A protein surface rich in leucine, isoleucine and aromatic side chains poses a problem of fit: nonpolar groups gain from being buried together, but their shapes must match, and any polar group buried with them needs a partner. The site considered here was such a surface, largely helix and loop, with polar and charged residues nearby. It belonged to a bacterial glycosyltransferase subfamily 4-like N-terminal domain-containing protein, and the binder was an antibody Fv.

Target sequence: MNVGIDISQVVYEGTGVGRYVREMVKQIIQLDTNNTYVLFGSSLRQRNKLETFCDEVKNSNPSVKTVIISLPPTILDWLWNILHIIPIPWFTGPLDVFWSSDWTQPPLGKGVRGITTIHDVSFLHYPESFDKTIISVQNHRLKWAKRECQHFLCDSEATKRDAEKLLHIDPSRLSVIYPGYSSALNT

Starting design: VH: EVKLVESGGGLVQPGGSRKLSCAASGFTFGEYIMAWVRQAPGKGPEWVAFILPFINISYYADTVTGRFTISRENAKNTLYLEMSSLRSEDTAMYYCARIEGDEELLGGMRYWGQGTSVTVSS VL: DVVMTQTPLSLPVSLGDQASISCRSSQSFDDPDDLLYIHWYLQKPGQSPKLLIYKLSNRLSGVPDRFSGSGSGTDFTLKISRVEAEDLGVYFCSQAAKHPITFGGGTKLEIK

Folding the sequences together gives this model.
Amino acid sequence: MNVGIDISQVVYEGTGVGRYVREMVKQIIQLDTNNTYVLFGSSLRQRNKLETFCDEVKNSNPSVKTVIISLPPTILDWLWNILHIIPIPWFTGPLDVFWSSDWTQPPLGKGVRGITTIHDVSFLHYPESFDKTIISVQNHRLKWAKRECQHFLCDSEATKRDAEKLLHIDPSRLSVIYPGYSSALNT
Amino acid sequence: EVKLVESGGGLVQPGGSRKLSCAASGFTFGEYIMAWVRQAPGKGPEWVAFILPFINISYYADTVTGRFTISRENAKNTLYLEMSSLRSEDTAMYYCARIEGDEELLGGMRYWGQGTSVTVSS
Amino acid sequence: DVVMTQTPLSLPVSLGDQASISCRSSQSFDDPDDLLYIHWYLQKPGQSPKLLIYKLSNRLSGVPDRFSGSGSGTDFTLKISRVEAEDLGVYFCSQAAKHPITFGGGTKLEIK
């Protein structure tokens, strides 16, 4: 199968999200030889970090394809979370599965199955503690992800419980996965 | 100073073709979504097409899909609109505009050219 | 498509009058953040449209404080507290929250 992964958040070095994405992608690419991977990344100002990561992954597995573009996060939020146009295969080519970031949910296109990650729902518990931009992005992205994605990956049991309770996602669509798991990508 | 200058308009017979150009200066052209917007006499603006920076992905209004092609040459700071199978309803002033991408102005069009007129008449 | 309907089509005023221009969308913006993409433009005779108000209520730099934008749901309003000669022209609302981007048909602000 052709599996696309949004790796844009690897540019946020020193963050939990950046580390999660970096480690998960490296493990999946190393462990899974049955699928063809396309890594999609976008950054206007930190494109070099995407390139460095993609080079590292290709050295480990030369069959991995990469698509790096220079659209800033604000433009992708507008195109994907707000307008919800320009499906991800227009960037990557044909896909069977796309694993979107926790920041944007592109339209998937016909026949593409969606997976996304939920790292944190603290903005639902304590909205007064969060920038309104963060809350807005998460609400728009999750609206589309709930409608279009088949499965949701959580990085903790606490996040999984919150996704069920606060986002009303059926537990059968939720899995907890950390670096070291590969079973979620076999779905 | 941001500047956008359209050219290539004129009188065209129905079914004819035209290629519009927009010369850009005063900003890093290759970093922006660029758009064509048209305005028929006495009417509001109508979005026609836009094209992404760094990659040739284009998006079109339904009214022009299959007849118009937006393109760009980043090395020349130039945006194009190739129009074919022109109809009388395509008669309008055609503007080149920059889609704003900063958080405050996102999706707005702060900078427009002066426009170039296309008249489709027999 | 979201149709943006402006009223009135023509608004004759005397200089120094207050002016109020209405814009109504054909679809509700269910998410309050969608209103952040409501913009207003002014087109003076012989010129292209110019951005005046962005994100419903924010004036672009250089726009006088006599201009104010407001609204909710499907109803949006641009107000001018004291019309000056430089304010004359055609005003357009727009939305960039639902594809495709659409504009109103315009309201011509003109002298009685």

All structures and outcomes were computed, not measured, with each effect judged by comparing predicted interfaces. Residues are numbered sequentially along each chain, not by an antibody convention.

At the start, heavy-chain F50, L52, I57 and Y59 in CDR-H2 covered a patch formed by target L71, L79, I85, I86, W90 and F91. CDR-H3 and the light chain surrounded target W78, while CDR-L1 aspartates hydrogen-bonded to target S136 and H140. This was the first working design, the best so far against which a candidate was compared.

The first candidate, heavy-chain L52Q+G107N, was predicted to bind far more weakly. In CDR-H2, L52 had packed against target L71 and F91, whereas glutamine kept only F91. Although N107 in CDR-H3 made fuller contact with target W78, the pose shifted and contacts elsewhere were lost. An amide in a nonpolar patch may have been costly, as may replacing a flexible glycine.

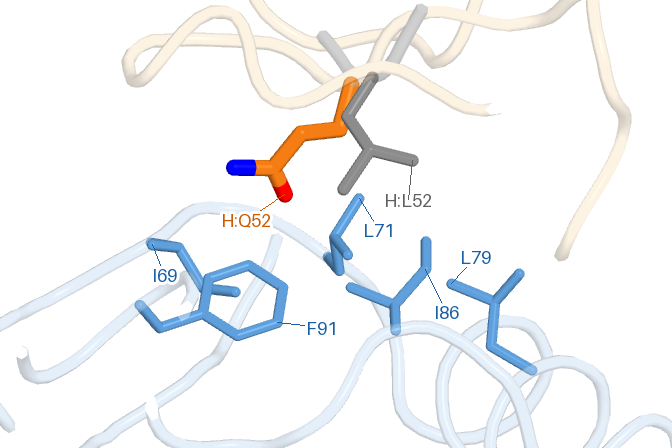
Heavy-chain L52Q near target L71, L79, I86 and F91, with the old side chain gray, the new one orange and target residues blue. Throughout, dashed lines are the polar contacts of just the one model drawn; the description keeps to bonds found in a majority of the models.

Light-chain D33T+A96Y reduced predicted engagement of the target. In CDR-L1, threonine still touched target S136 but lost the aspartate's hydrogen bond to it and the contact with target H140. In CDR-L3, A96 had packed against target W78 and hydrogen-bonded to it through the backbone; tyrosine lost both and met target L83 instead. The ring may have been too large for that close approach.

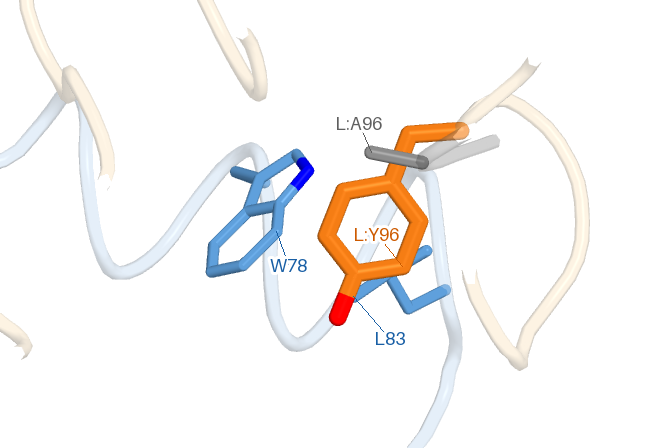
Light-chain A96Y with target W78 and L83.

For heavy-chain L52Y+F54L, the computed call was far worse. These CDR-H2 residues had rested on target L71 and F91, and on target S70, respectively. The variant could not be placed reliably, so no new contacts were available to explain the result.

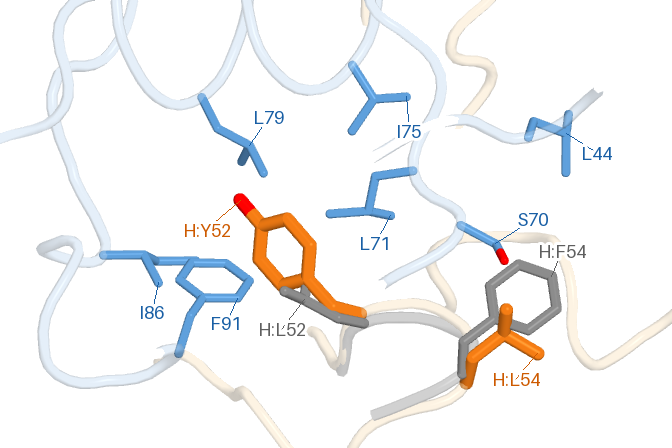
Heavy-chain L52Y+F54L laid onto the earlier design's pose, near target S70, L71 and F91.

Heavy-chain L52F + light-chain Y37E gave an impaired binder in the model. Phenylalanine kept target L71 and exchanged F91 for L79 and I86, while heavy-chain F50 lost its hold on L79. In CDR-L1, glutamate gave up the tyrosine's packing against target W78 and I82. Rearranged packing or a charge beside nonpolar residues could each have contributed.

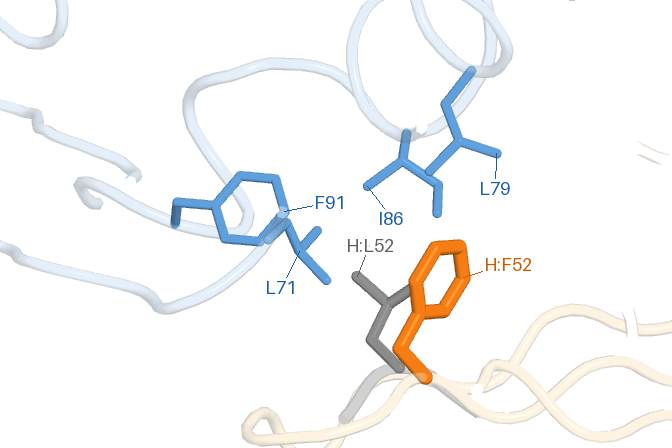
Heavy-chain L52F among target L71, L79, I86 and F91.

According to the prediction, heavy-chain F50D+L52M bound worse than the working design. The F50 ring had covered target L79, I85 and I86, but the short, charged aspartate made no lasting contact. Methionine settled against target L79 and I86 instead of L71 and F91, apparently without making up for the missing ring.

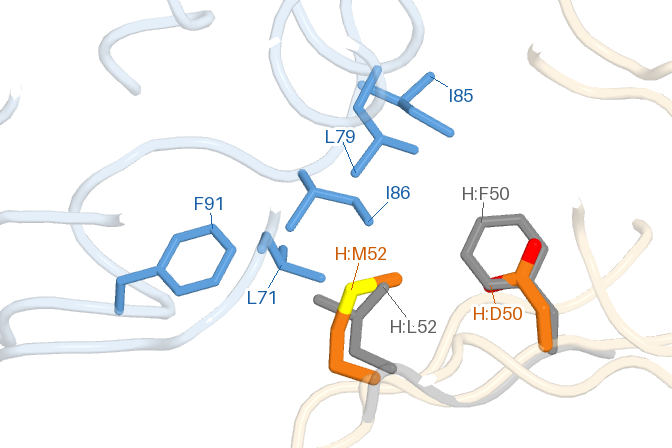
Heavy-chain F50D+L52M with target L71, L79, I85, I86 and F91.

All told, light-chain L60F+K98Q was expected to bind about as well as the working design. Position 60 in CDR-L2 stayed clear of the target, and position 98 in CDR-L3 only grazed target L83 with either side chain. A new salt bridge between light-chain D30 and target K143 brought no evident benefit.

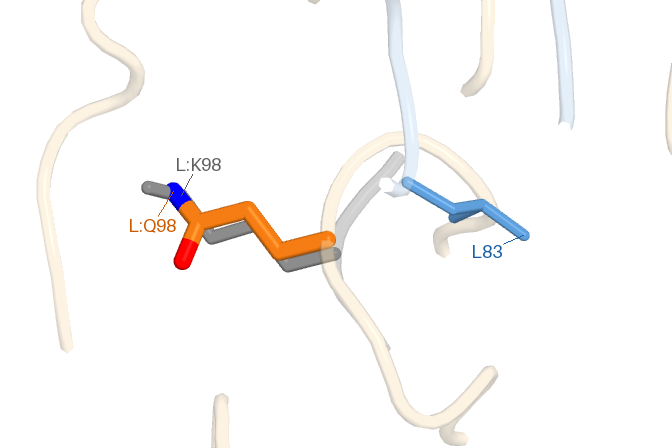
Light-chain K98Q beside target L83.

With light-chain A97L+I101A, predicted engagement fell steeply. In CDR-L3, leucine packed against target I82, which alanine had only brushed, but shortening I101 removed its contact with target W78. Light-chain D31 also lost its hydrogen bond to target H140. Uncovering the tryptophan was a plausible cost, though crowding by the leucine could not be excluded.

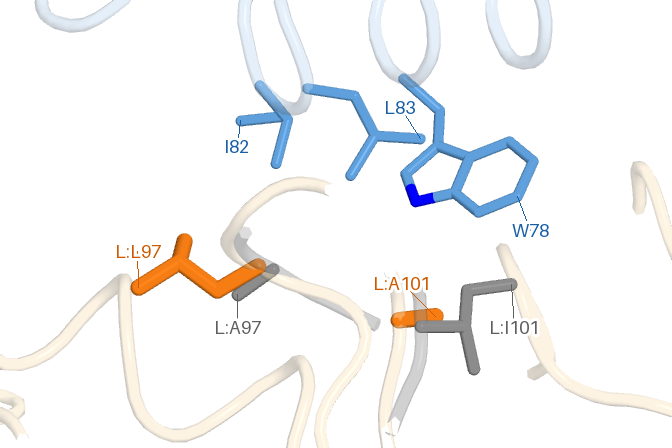
Light-chain A97L+I101A with target W78, I82 and L83.

For light-chain Y37N+K98Y, the computed call was little difference. Asparagine lost the tyrosine's packing on target W78 and scarcely reached I82, while Y98 remained at the fringe of target L83. Salt bridges appeared from heavy-chain E31 to target R45 and from light-chain D30 to target K143. Either these compensated, or the ring at 37 contributed less than its contacts suggested.

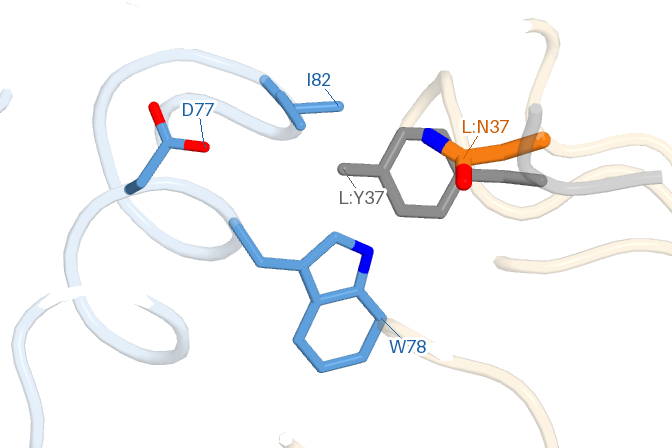
Light-chain Y37N near target D77, W78 and I82.

Heavy-chain I33Y+L106R yielded a severely impaired binder in the model. In CDR-H1, tyrosine kept target I75 and added W78. In CDR-H3, arginine traded the leucine's packing on target T74 and I75 for a hydrogen bond to the T74 backbone and a salt bridge with target D77, while touching W78 and I82. However, heavy-chain E31, F50 and L52 all lost packing, suggesting that the added bulk disturbed the surrounding fit.

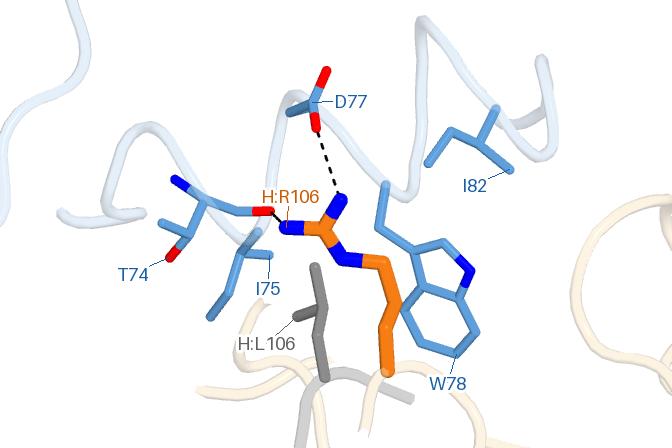
Heavy-chain L106R with target T74, I75, D77, W78 and I82.

According to the prediction, heavy-chain L52Y+G101R bound far worse than the working design. G101 in CDR-H3 had made a backbone hydrogen bond to target T74, and L52 had packed on target L71 and F91. No dependable pose emerged. That both candidates carrying L52Y behaved this way cast suspicion on the tyrosine, although it was never tried alone.

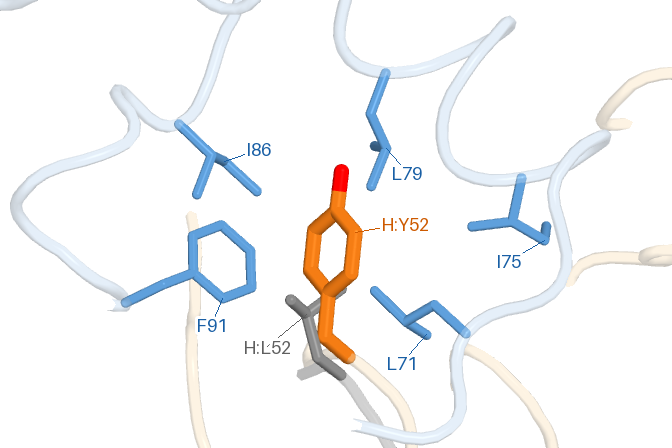
Heavy-chain L52Y laid onto the earlier design's pose, among target L71, I75, L79, I86 and F91.

Overall, heavy-chain L106Q + light-chain K98V left expected binding about the same. Glutamine gave up the leucine's packing on target I75 and W78 but hydrogen-bonded to target D77 and the T74 backbone. V98 merely brushed target L83, as lysine had. Position 106 seemed to lie on a boundary where well-placed polar bonds could replace nonpolar contact.

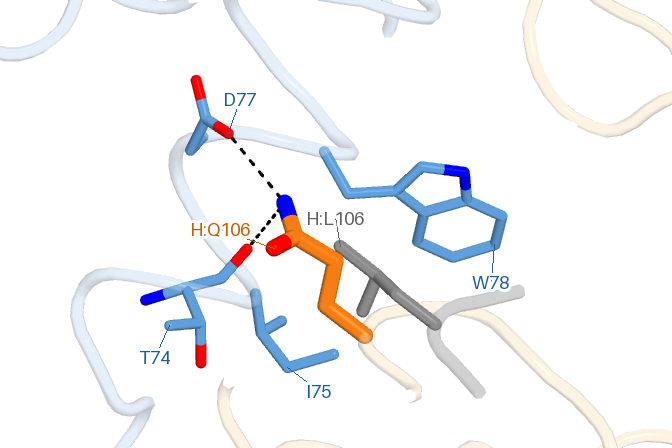
Heavy-chain L106Q with target T74, I75, D77 and W78.

Heavy-chain I55R + light-chain Y37F improved predicted engagement and became the working design. In CDR-H2, I55 had only skimmed target I69 and F91, whereas arginine hydrogen-bonded to the F91 backbone. Phenylalanine at 37 kept target I82, though not W78, and heavy-chain I33 gained target L79. The new bond and the removal of a hydroxyl beside nonpolar residues were both plausible, inseparable contributions.

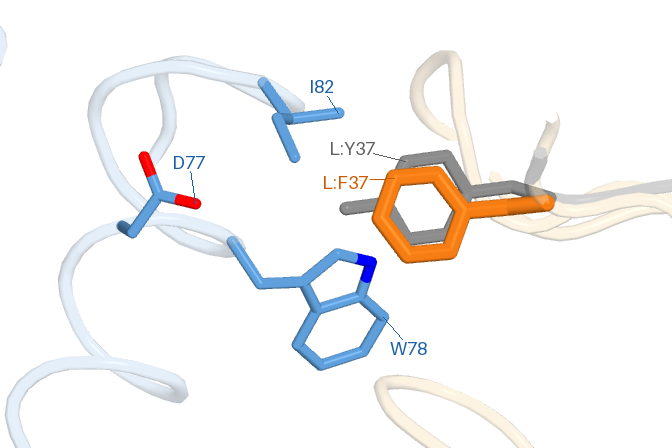
Light-chain Y37F near target D77, W78 and I82.

For heavy-chain L52N+L106N, the computed call was far worse. L52 had by then been packing against target L71, L79, I86 and F91, and L106 against target T74, I75 and W78. The model found no trustworthy arrangement for the variant. Exchanging both leucines for short amides probably removed too much nonpolar surface.

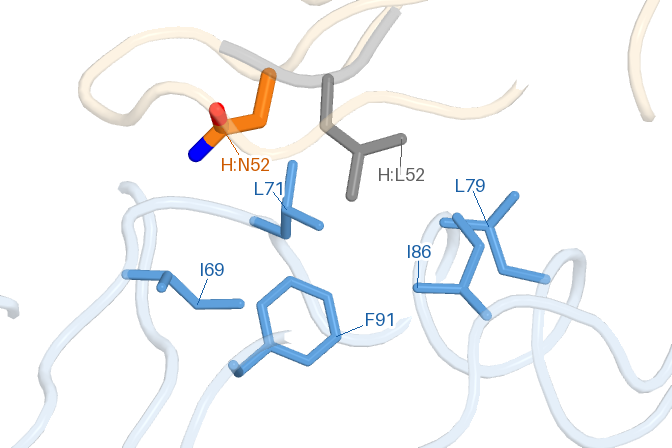
Heavy-chain L52N near target I69, L71, L79, I86 and F91.

Heavy-chain G30S+G101F produced an improved binder in the model, and both changes were carried forward. Position 30 in CDR-H1 made no stable contact before or after. F101 preserved the backbone hydrogen bond to target T74 and added packing against target L44, P72 and I75. Filling unused nonpolar space was the likelier explanation, although an indirect effect of the serine remained possible.

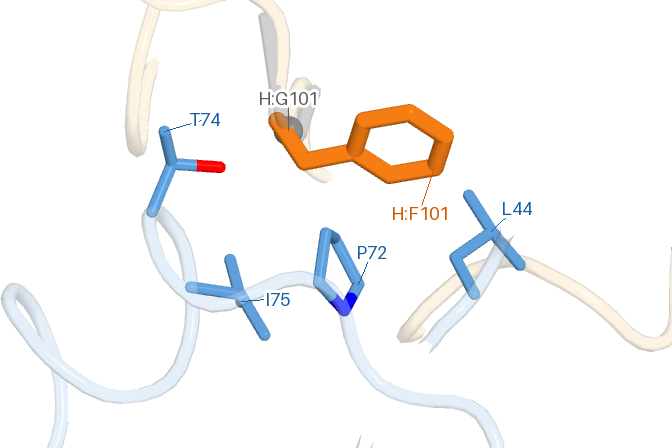
Heavy-chain G101F with target L44, P72, T74 and I75.

According to the prediction, heavy-chain Y59D + light-chain L36R bound better, and it became the working design. Aspartate surrendered most of the tyrosine's contact with target I85, I86 and W90, though heavy-chain L52 and I57 picked up packing on target L79 and I86, respectively. In CDR-L1, L36 had made no steady contact, but arginine formed a salt bridge with target D77. That pairing may have outweighed the loss of the ring.

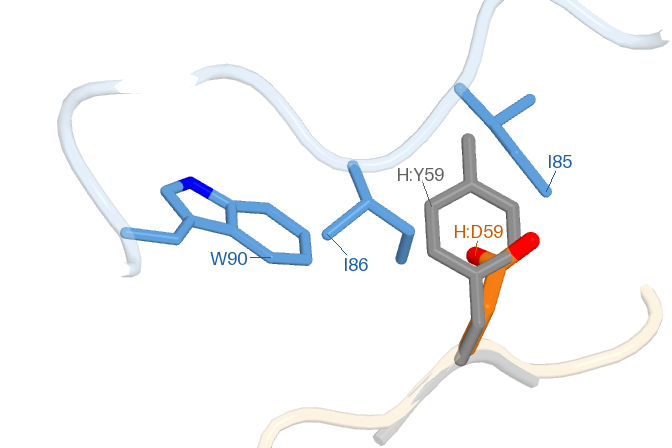
Heavy-chain Y59D near target I85, I86 and W90.

Taken together, heavy-chain D59Y + light-chain R36K was expected to bind no differently, so the working design was kept. Tyrosine recovered its packing on target I85, I86 and W90, while lysine lost the salt bridge to target D77 and only grazed T133. The effects may have cancelled, or both may have been small.

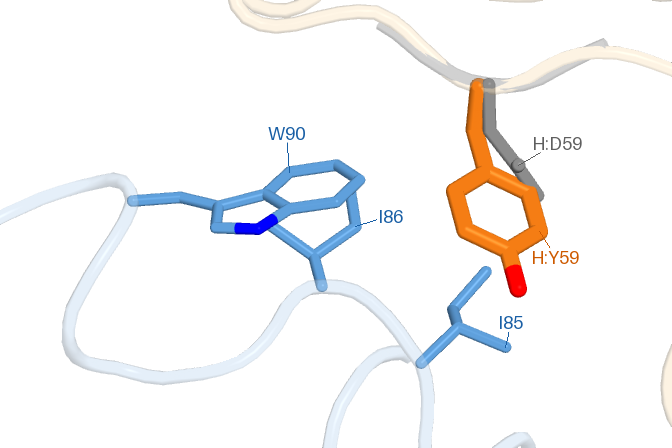
Heavy-chain D59Y near target I85, I86 and W90.

The best design overall therefore carried heavy-chain G30S+I55R+Y59D+G101F and light-chain L36R+Y37F. It was predicted to bind far better than the start, with a confidently modelled interface.

Final design: VH: EVKLVESGGGLVQPGGSRKLSCAASGFTFSEYIMAWVRQAPGKGPEWVAFILPFRNISDYADTVTGRFTISRENAKNTLYLEMSSLRSEDTAMYYCARIEFDEELLGGMRYWGQGTSVTVSS VL: DVVMTQTPLSLPVSLGDQASISCRSSQSFDDPDDLRFIHWYLQKPGQSPKLLIYKLSNRLSGVPDRFSGSGSGTDFTLKISRVEAEDLGVYFCSQAAKHPITFGGGTKLEIK

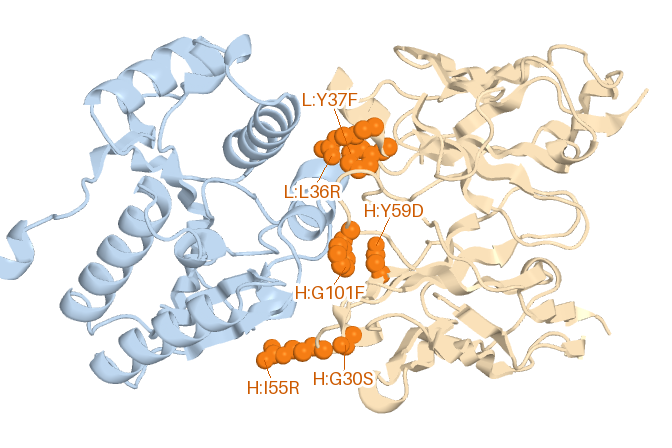
The whole final complex, with the target pale blue, the binder pale orange and side chains that differ from the start as orange spheres.

The predictions favored a closely fitted nonpolar core. Heavy-chain F50, L52 and I57 covered target L71, L79, I85, I86, W90 and F91, and an aromatic ring at heavy-chain 101 extended the cover to target L44, P72 and I75. Target W78 was held by heavy-chain I99 and L106 and by light-chain F37, a small A96 and a branched I101. Around this core, the favored design had polar groups with definite partners: heavy-chain R55 with the target F91 backbone, light-chain R36 with target D77, and CDR-L1 aspartates with target N139, H140 and K143. Light-chain 98 tolerated varied side chains, and heavy-chain 106 accepted glutamine.

Because changes always came in pairs, the warnings were inferences too. The predictions disfavored every candidate that replaced heavy-chain L52, along with those that put a charge at heavy-chain 50, shortened light-chain I101, or added bulk at light-chain 96 or at heavy-chain 33 and 106 together. They favored leaving that packing intact and adding contacts at its edges.